Designing an antibody Fv against a phage tail collar protein

A loop tyrosine near the target's C-terminus lay at the center of this site, where both antibody CDR-H1 and CDR-H3 rested against it. The target was a bacterial phage tail collar domain-containing protein, or possibly one domain of it.

Target sequence: MEAYIGTIQLFAGNYAPKDWAFCDGKLLNIRGNEAIFSIIGTQYGGDGHTTFALPNLPNVGDTRYIFCMVGIYPPRE

Starting antibody: VH: QVQLQQSGADLVRPGASVKLSCTASGFSIINYYIHWVKQRPEQGLEWIGRILAGDGDTKYAPKFQDKATLTADTSSNTAYLQLSSLTSEDTAVYYCGRLEIQQSWGQGTTLTVSS VL: DIVMTQSQKLMSTSVGDRVSITCKASQIVSFDLAWYQQKPGQSPKPLIYLASFRNTGVPDRFTGSGSGTDFTLTINNVQSDDLADYFCLQTYGAPVTFGAGTKLELK

Every structure and binding effect here came from computation, and none was measured. H: and L: mark the antibody's heavy and light chains, and residues without a prefix belong to the target. Numbering runs sequentially along each chain. Each step was built on and compared with the best design so far, called the reference.

1. The first change was D to H at position L:32 in CDR-L1, where the aspartate formed a salt bridge with R76. The result was a far better predicted binder and became the reference. The histidine packed against S38 and hydrogen-bonded to its backbone and to R76, while H:Y32, L:F31 and L:L50 gained contacts with A35, G41 and S38, respectively. Closer engagement of this helical stretch probably outweighed the lost charge pair.

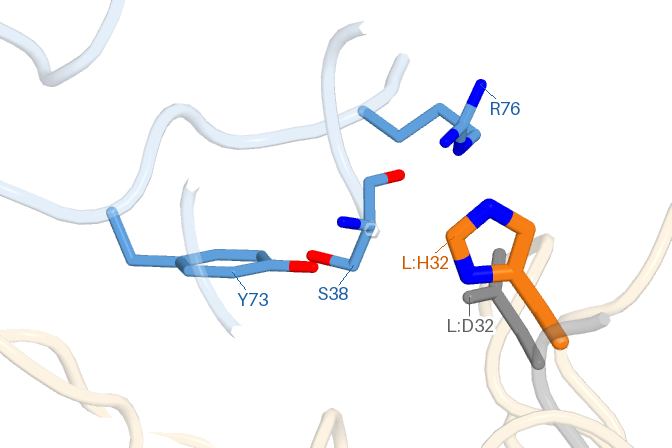
D to H at position L:32, with the old side chain in gray, the new one in orange and target residues S38, Y73 and R76 in blue. Throughout, dashed lines are the polar contacts of just the one model drawn; the text goes by what most predictions agree on, which may be fewer bonds.

2. This step combined N to R at position H:31, Y to W at position L:92 and G to S at position L:93. In CDR-H1, the asparagine had hydrogen-bonded to E2 and the backbones of G71 and Y73. In CDR-L3, the tyrosine had contacted R76 and the glycine had grazed E77. The combination was computed to be favorable, and all three changes entered the reference. The arginine formed a salt bridge with E2 and lay along G71 and I72, the serine hydrogen-bonded to E77, and the tryptophan only brushed R76. The charge pair plausibly helped, although no single change could be credited.

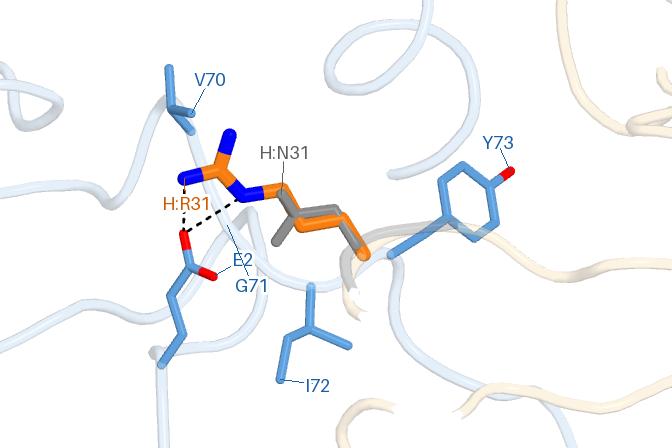
N to R at position H:31, with E2, G71, I72 and Y73.

3. Next came L to M at position H:52, G to L at position H:54 and F to L at position L:53. In CDR-H2, the leucine had packed against I72 and the glycine had skimmed M1 and I72. The CDR-L2 phenylalanine had covered I30, F37 and H49. This design was a poorer predicted binder. H:L54 reached I72, but the methionine made only faint contact, L:L53 lost H49, and H:D55 lost its hydrogen bond to Y4. A disturbed fit of CDR-H2 was one possible cause.

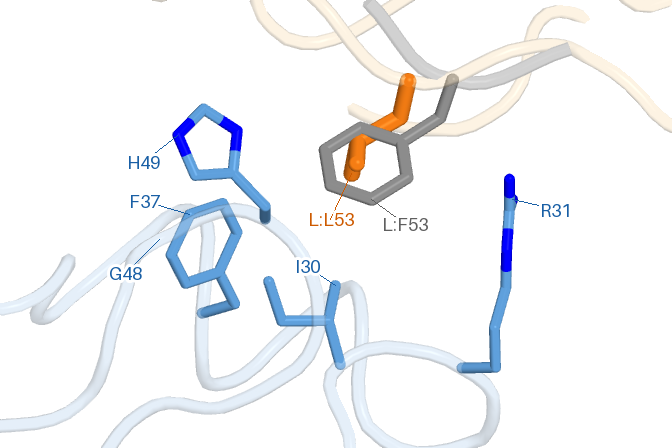
F to L at position L:53, with I30, F37 and H49.

4. I to T at position H:30 replaced a side chain that lightly touched E2 and I72. Predicted binding stayed about level, so the reference stood. The threonine still grazed I72, suggesting a peripheral position. H:L52 lost its packing on I72 and H:D55 its bond to Y4, at no evident cost.

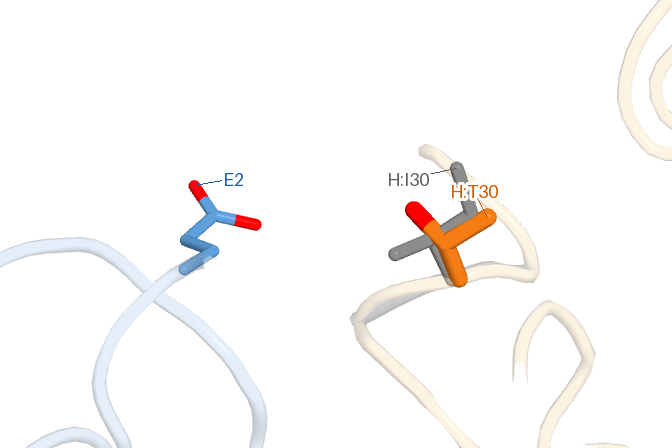
I to T at position H:30, with E2.

5. The changes were R to Y at position H:31, Y to Q at position H:32 and E to S at position H:100. All three original residues had contacted Y73, with the arginine also pairing with E2 and the tyrosine resting on A35. Together the changes were computed to be highly unfavorable. The complex could not be modelled reliably, so the new contacts were unknown. Altering so much around Y73 may have removed the interface's anchor.

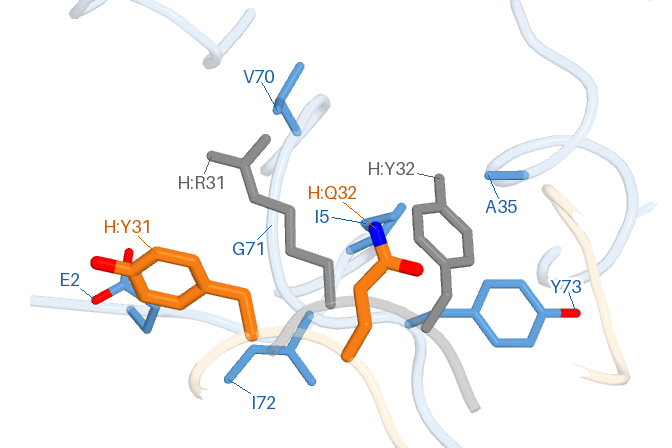
R to Y at position H:31 and Y to Q at position H:32, with E2, A35, I72 and Y73.

6. R to E at position H:31 accompanied Y to W at position H:33 and A to G at position L:94. The arginine had paired with E2, and the alanine had just reached E77. The tyrosine had packed against Y73 and P75 and hydrogen-bonded to the R76 backbone. A poorer predicted binder resulted. The glutamate put a negative charge beside E2, the tryptophan retained only P75, and the glycine still grazed E77. Both charge repulsion and the lost tyrosine contacts could have contributed.

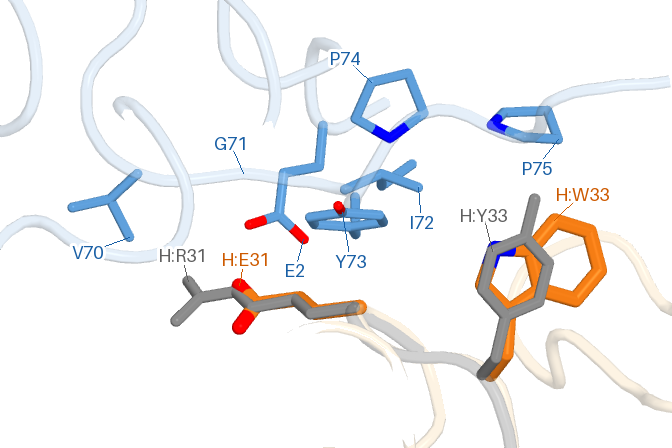
R to E at position H:31 and Y to W at position H:33, with E2, I72, Y73 and P75.

7. This step joined I to T at position H:30, R to Q at position H:31 and H to E at position L:32. The isoleucine had brushed E2 and I72, the arginine had paired with E2, and the histidine had held S38. The set was computed to be strongly unfavorable. The glutamine hydrogen-bonded to E2, while the glutamate left S38 for a hydrogen bond to Y73 and a salt bridge with R76. The threonine alone had been neutral, so the other changes were likelier causes. As in step 1, an acid at L:32 accompanied weaker predicted binding despite pairing with R76.

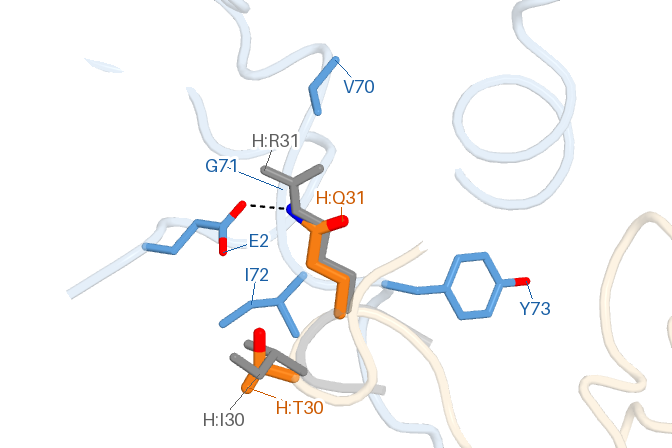
R to Q at position H:31 and I to T at position H:30, with E2, G71, I72 and Y73.

8. D to I at position H:55 replaced a CDR-H2 aspartate that hydrogen-bonded to Y4. The variant was a better predicted binder and took over as the reference. The isoleucine packed against I72 and P75. Covering these nonpolar side chains was probably worth more than a hydrogen bond that water could also supply.

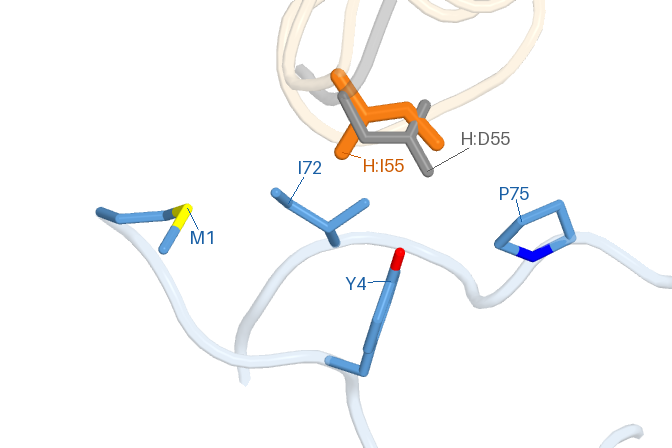
D to I at position H:55, with Y4, I72 and P75.

9. F to L at position L:53 was now tested alone, removing the ring that lay against I30, F37 and H49. The change was computed to be roughly neutral and was not kept. The leucine held only F37, which L:L50 now also contacted, perhaps in compensation. In hindsight, this pointed to the heavy-chain changes as the likelier problem in step 3.

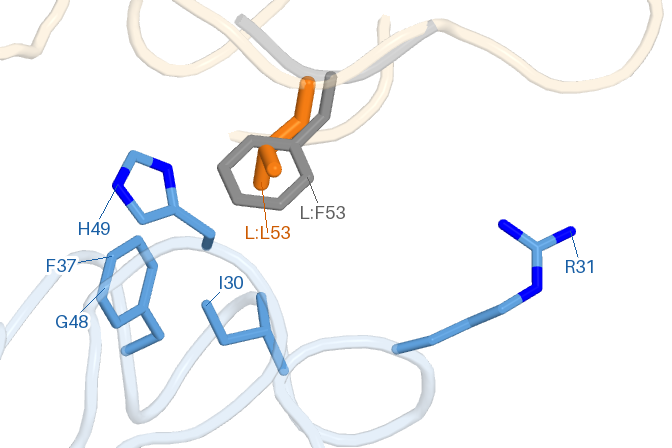
F to L at position L:53, with I30, F37 and H49.

10. Y to V at position H:32 was combined with R to Q at position H:50 and S to E at position L:93. The tyrosine had spanned A35 and Y73, the arginine had hydrogen-bonded to the R76 backbone, and the serine by now only grazed R76. The design was a much poorer predicted binder. The valine scarcely reached Y73, the glutamine found no stable partner, and the glutamate merely brushed R76. The two heavy-chain losses offered the likeliest explanation.

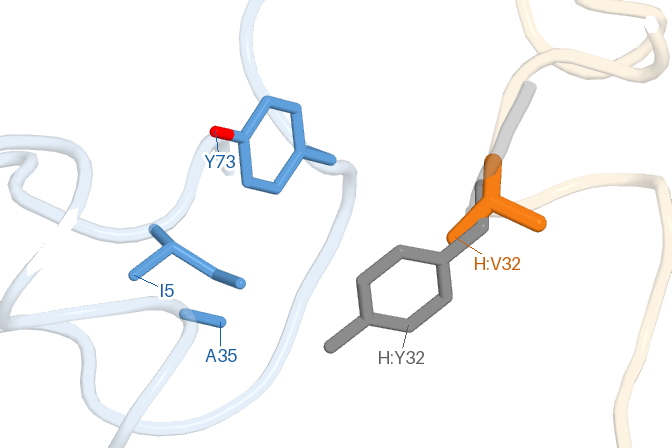
Y to V at position H:32, with I5, A35 and Y73.

11. Then came R to I at position H:31, H to L at position L:32 and Y to E at position L:49. The old residues had bonded to E2, S38 and E34, respectively, the last from the framework. This combination was computed to be very unfavorable. The isoleucine kept G71, I72 and Y73 but lost E2, the leucine made only glancing contacts, and the glutamate faced the like-charged E34. Each change removed a polar interaction, and their costs could not be separated.

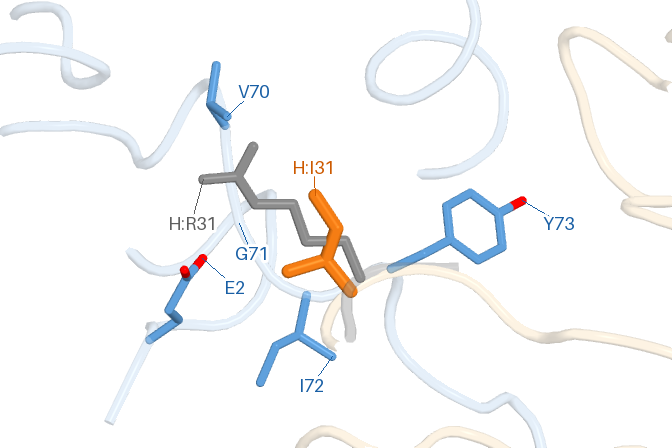
R to I at position H:31, with E2, G71, I72 and Y73.

12. S to R at position L:93 exchanged a residue in light contact with R76. The variant was neither a better nor a poorer predicted binder, and the serine stayed. The arginine made no lasting target contact, suggesting that it could point into solvent.

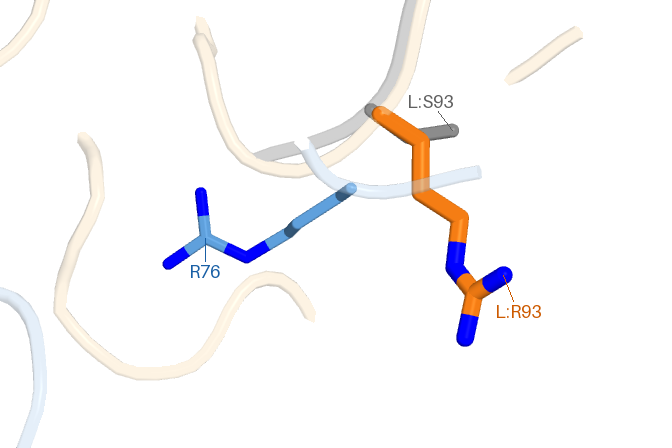
S to R at position L:93, with R76.

13. E to K at position H:100 reversed the charge of a CDR-H3 residue that packed against Y73. The computed effect was strongly unfavorable. The lysine still lay on Y73, but contacts disappeared between H:Y32 and A35, L:F31 and G41, and L:F53 and H49. These scattered losses hinted at a shifted interface, although the contacts did not reveal why the charge mattered.

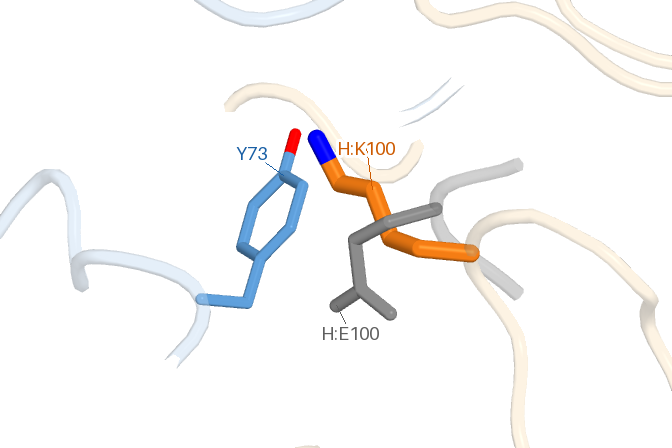
E to K at position H:100, with Y73.

14. S to A at position L:93 removed the hydroxyl from the serine beside R76. Predicted binding was essentially unchanged, as was the reference. The alanine grazed R76 just as the serine had, so the hydroxyl appeared dispensable.

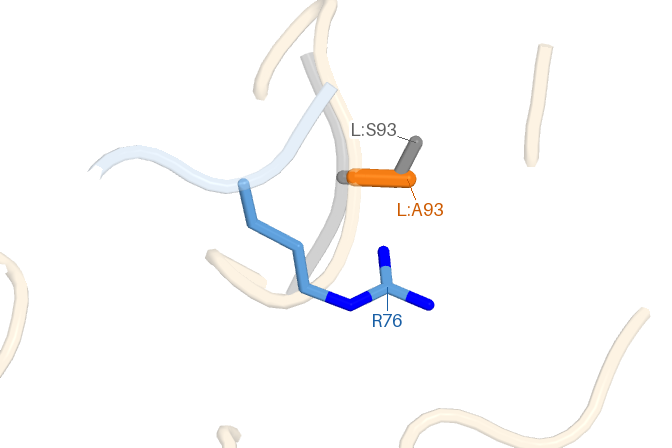
S to A at position L:93, with R76.

15. G to V at position H:54 added a branched side chain where the glycine skimmed I72. This gave a far poorer predicted binder. The valine packed against M1 and I72, but H:I55 lost I72 and H:Y32 lost A35. The loop may have needed glycine's small size or backbone freedom, which would also fit the leucine result in step 3.

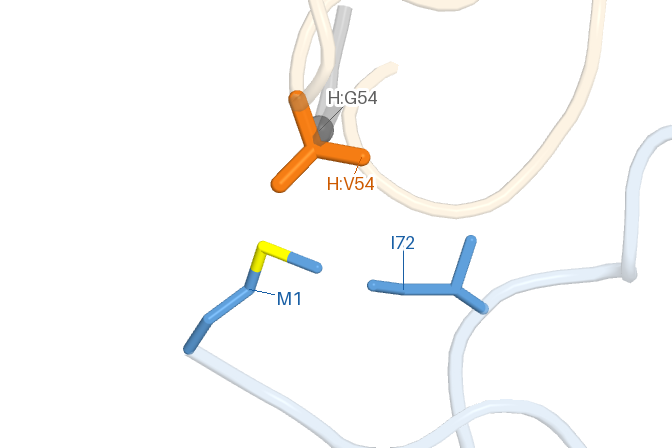
G to V at position H:54, with M1 and I72.

16. This step combined R to F at position H:31, D to L at position H:57 and F to W at position L:53. The arginine had paired with E2, the aspartate had brushed P75, and the phenylalanine had covered I30, F37 and H49. The changes were computed to be highly unfavorable. H:F31 packed against E2 without a salt bridge, H:L57 gained P75, and L:W53 traded F37 and H49 for the target's R31. H:I55 also lost I72, so the new packing apparently failed to repay the losses.

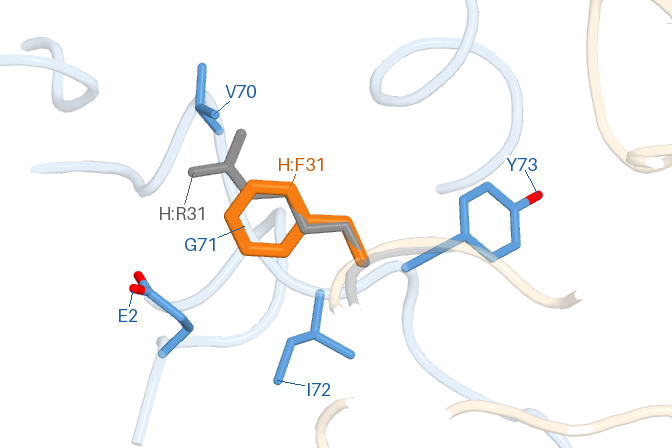
R to F at position H:31, with E2, G71, I72 and Y73.

The best design was the reference from step 8, a far better predicted binder than the start, with a confidently modelled interface. It carried H:R31, H:I55, L:H32, L:W92 and L:S93.

Final antibody: VH: QVQLQQSGADLVRPGASVKLSCTASGFSIIRYYIHWVKQRPEQGLEWIGRILAGIGDTKYAPKFQDKATLTADTSSNTAYLQLSSLTSEDTAVYYCGRLEIQQSWGQGTTLTVSS VL: DIVMTQSQKLMSTSVGDRVSITCKASQIVSFHLAWYQQKPGQSPKPLIYLASFRNTGVPDRFTGSGSGTDFTLTINNVQSDDLADYFCLQTWSAPVTFGAGTKLELK

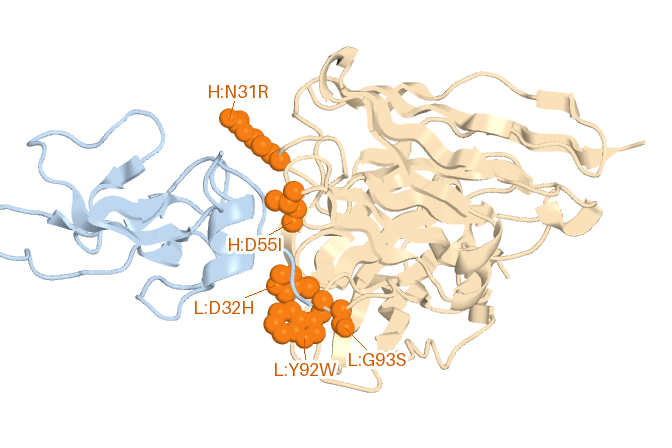
The final complex, with the target in pale blue, the antibody in pale orange and side chains that differ from the start as orange spheres.

Against this target, the predictions favored surrounding Y73 with an aromatic H:Y32, an acidic H:E100 and a backbone hydrogen bond from position H:31. Arginine there also paired with E2, and every design replacing it was a poorer predicted binder, though always alongside other changes. Single changes gave firmer support to histidine at L:32, against S38, and nonpolar isoleucine at H:55, over I72 and P75. The favored design also kept H:Y33 on P75, L:Y49 and H:I101 on E34, and H:R50 and L:W92 on R76.

Threonine at H:30, leucine at L:53 and alanine or arginine at L:93 were tolerated without predicted gain. The predictions argued against bulk at H:54, lysine at H:100 and an acid at L:32. With less certainty, they also disfavored shrinking H:Y32 or placing negative charges beside E2 and E34.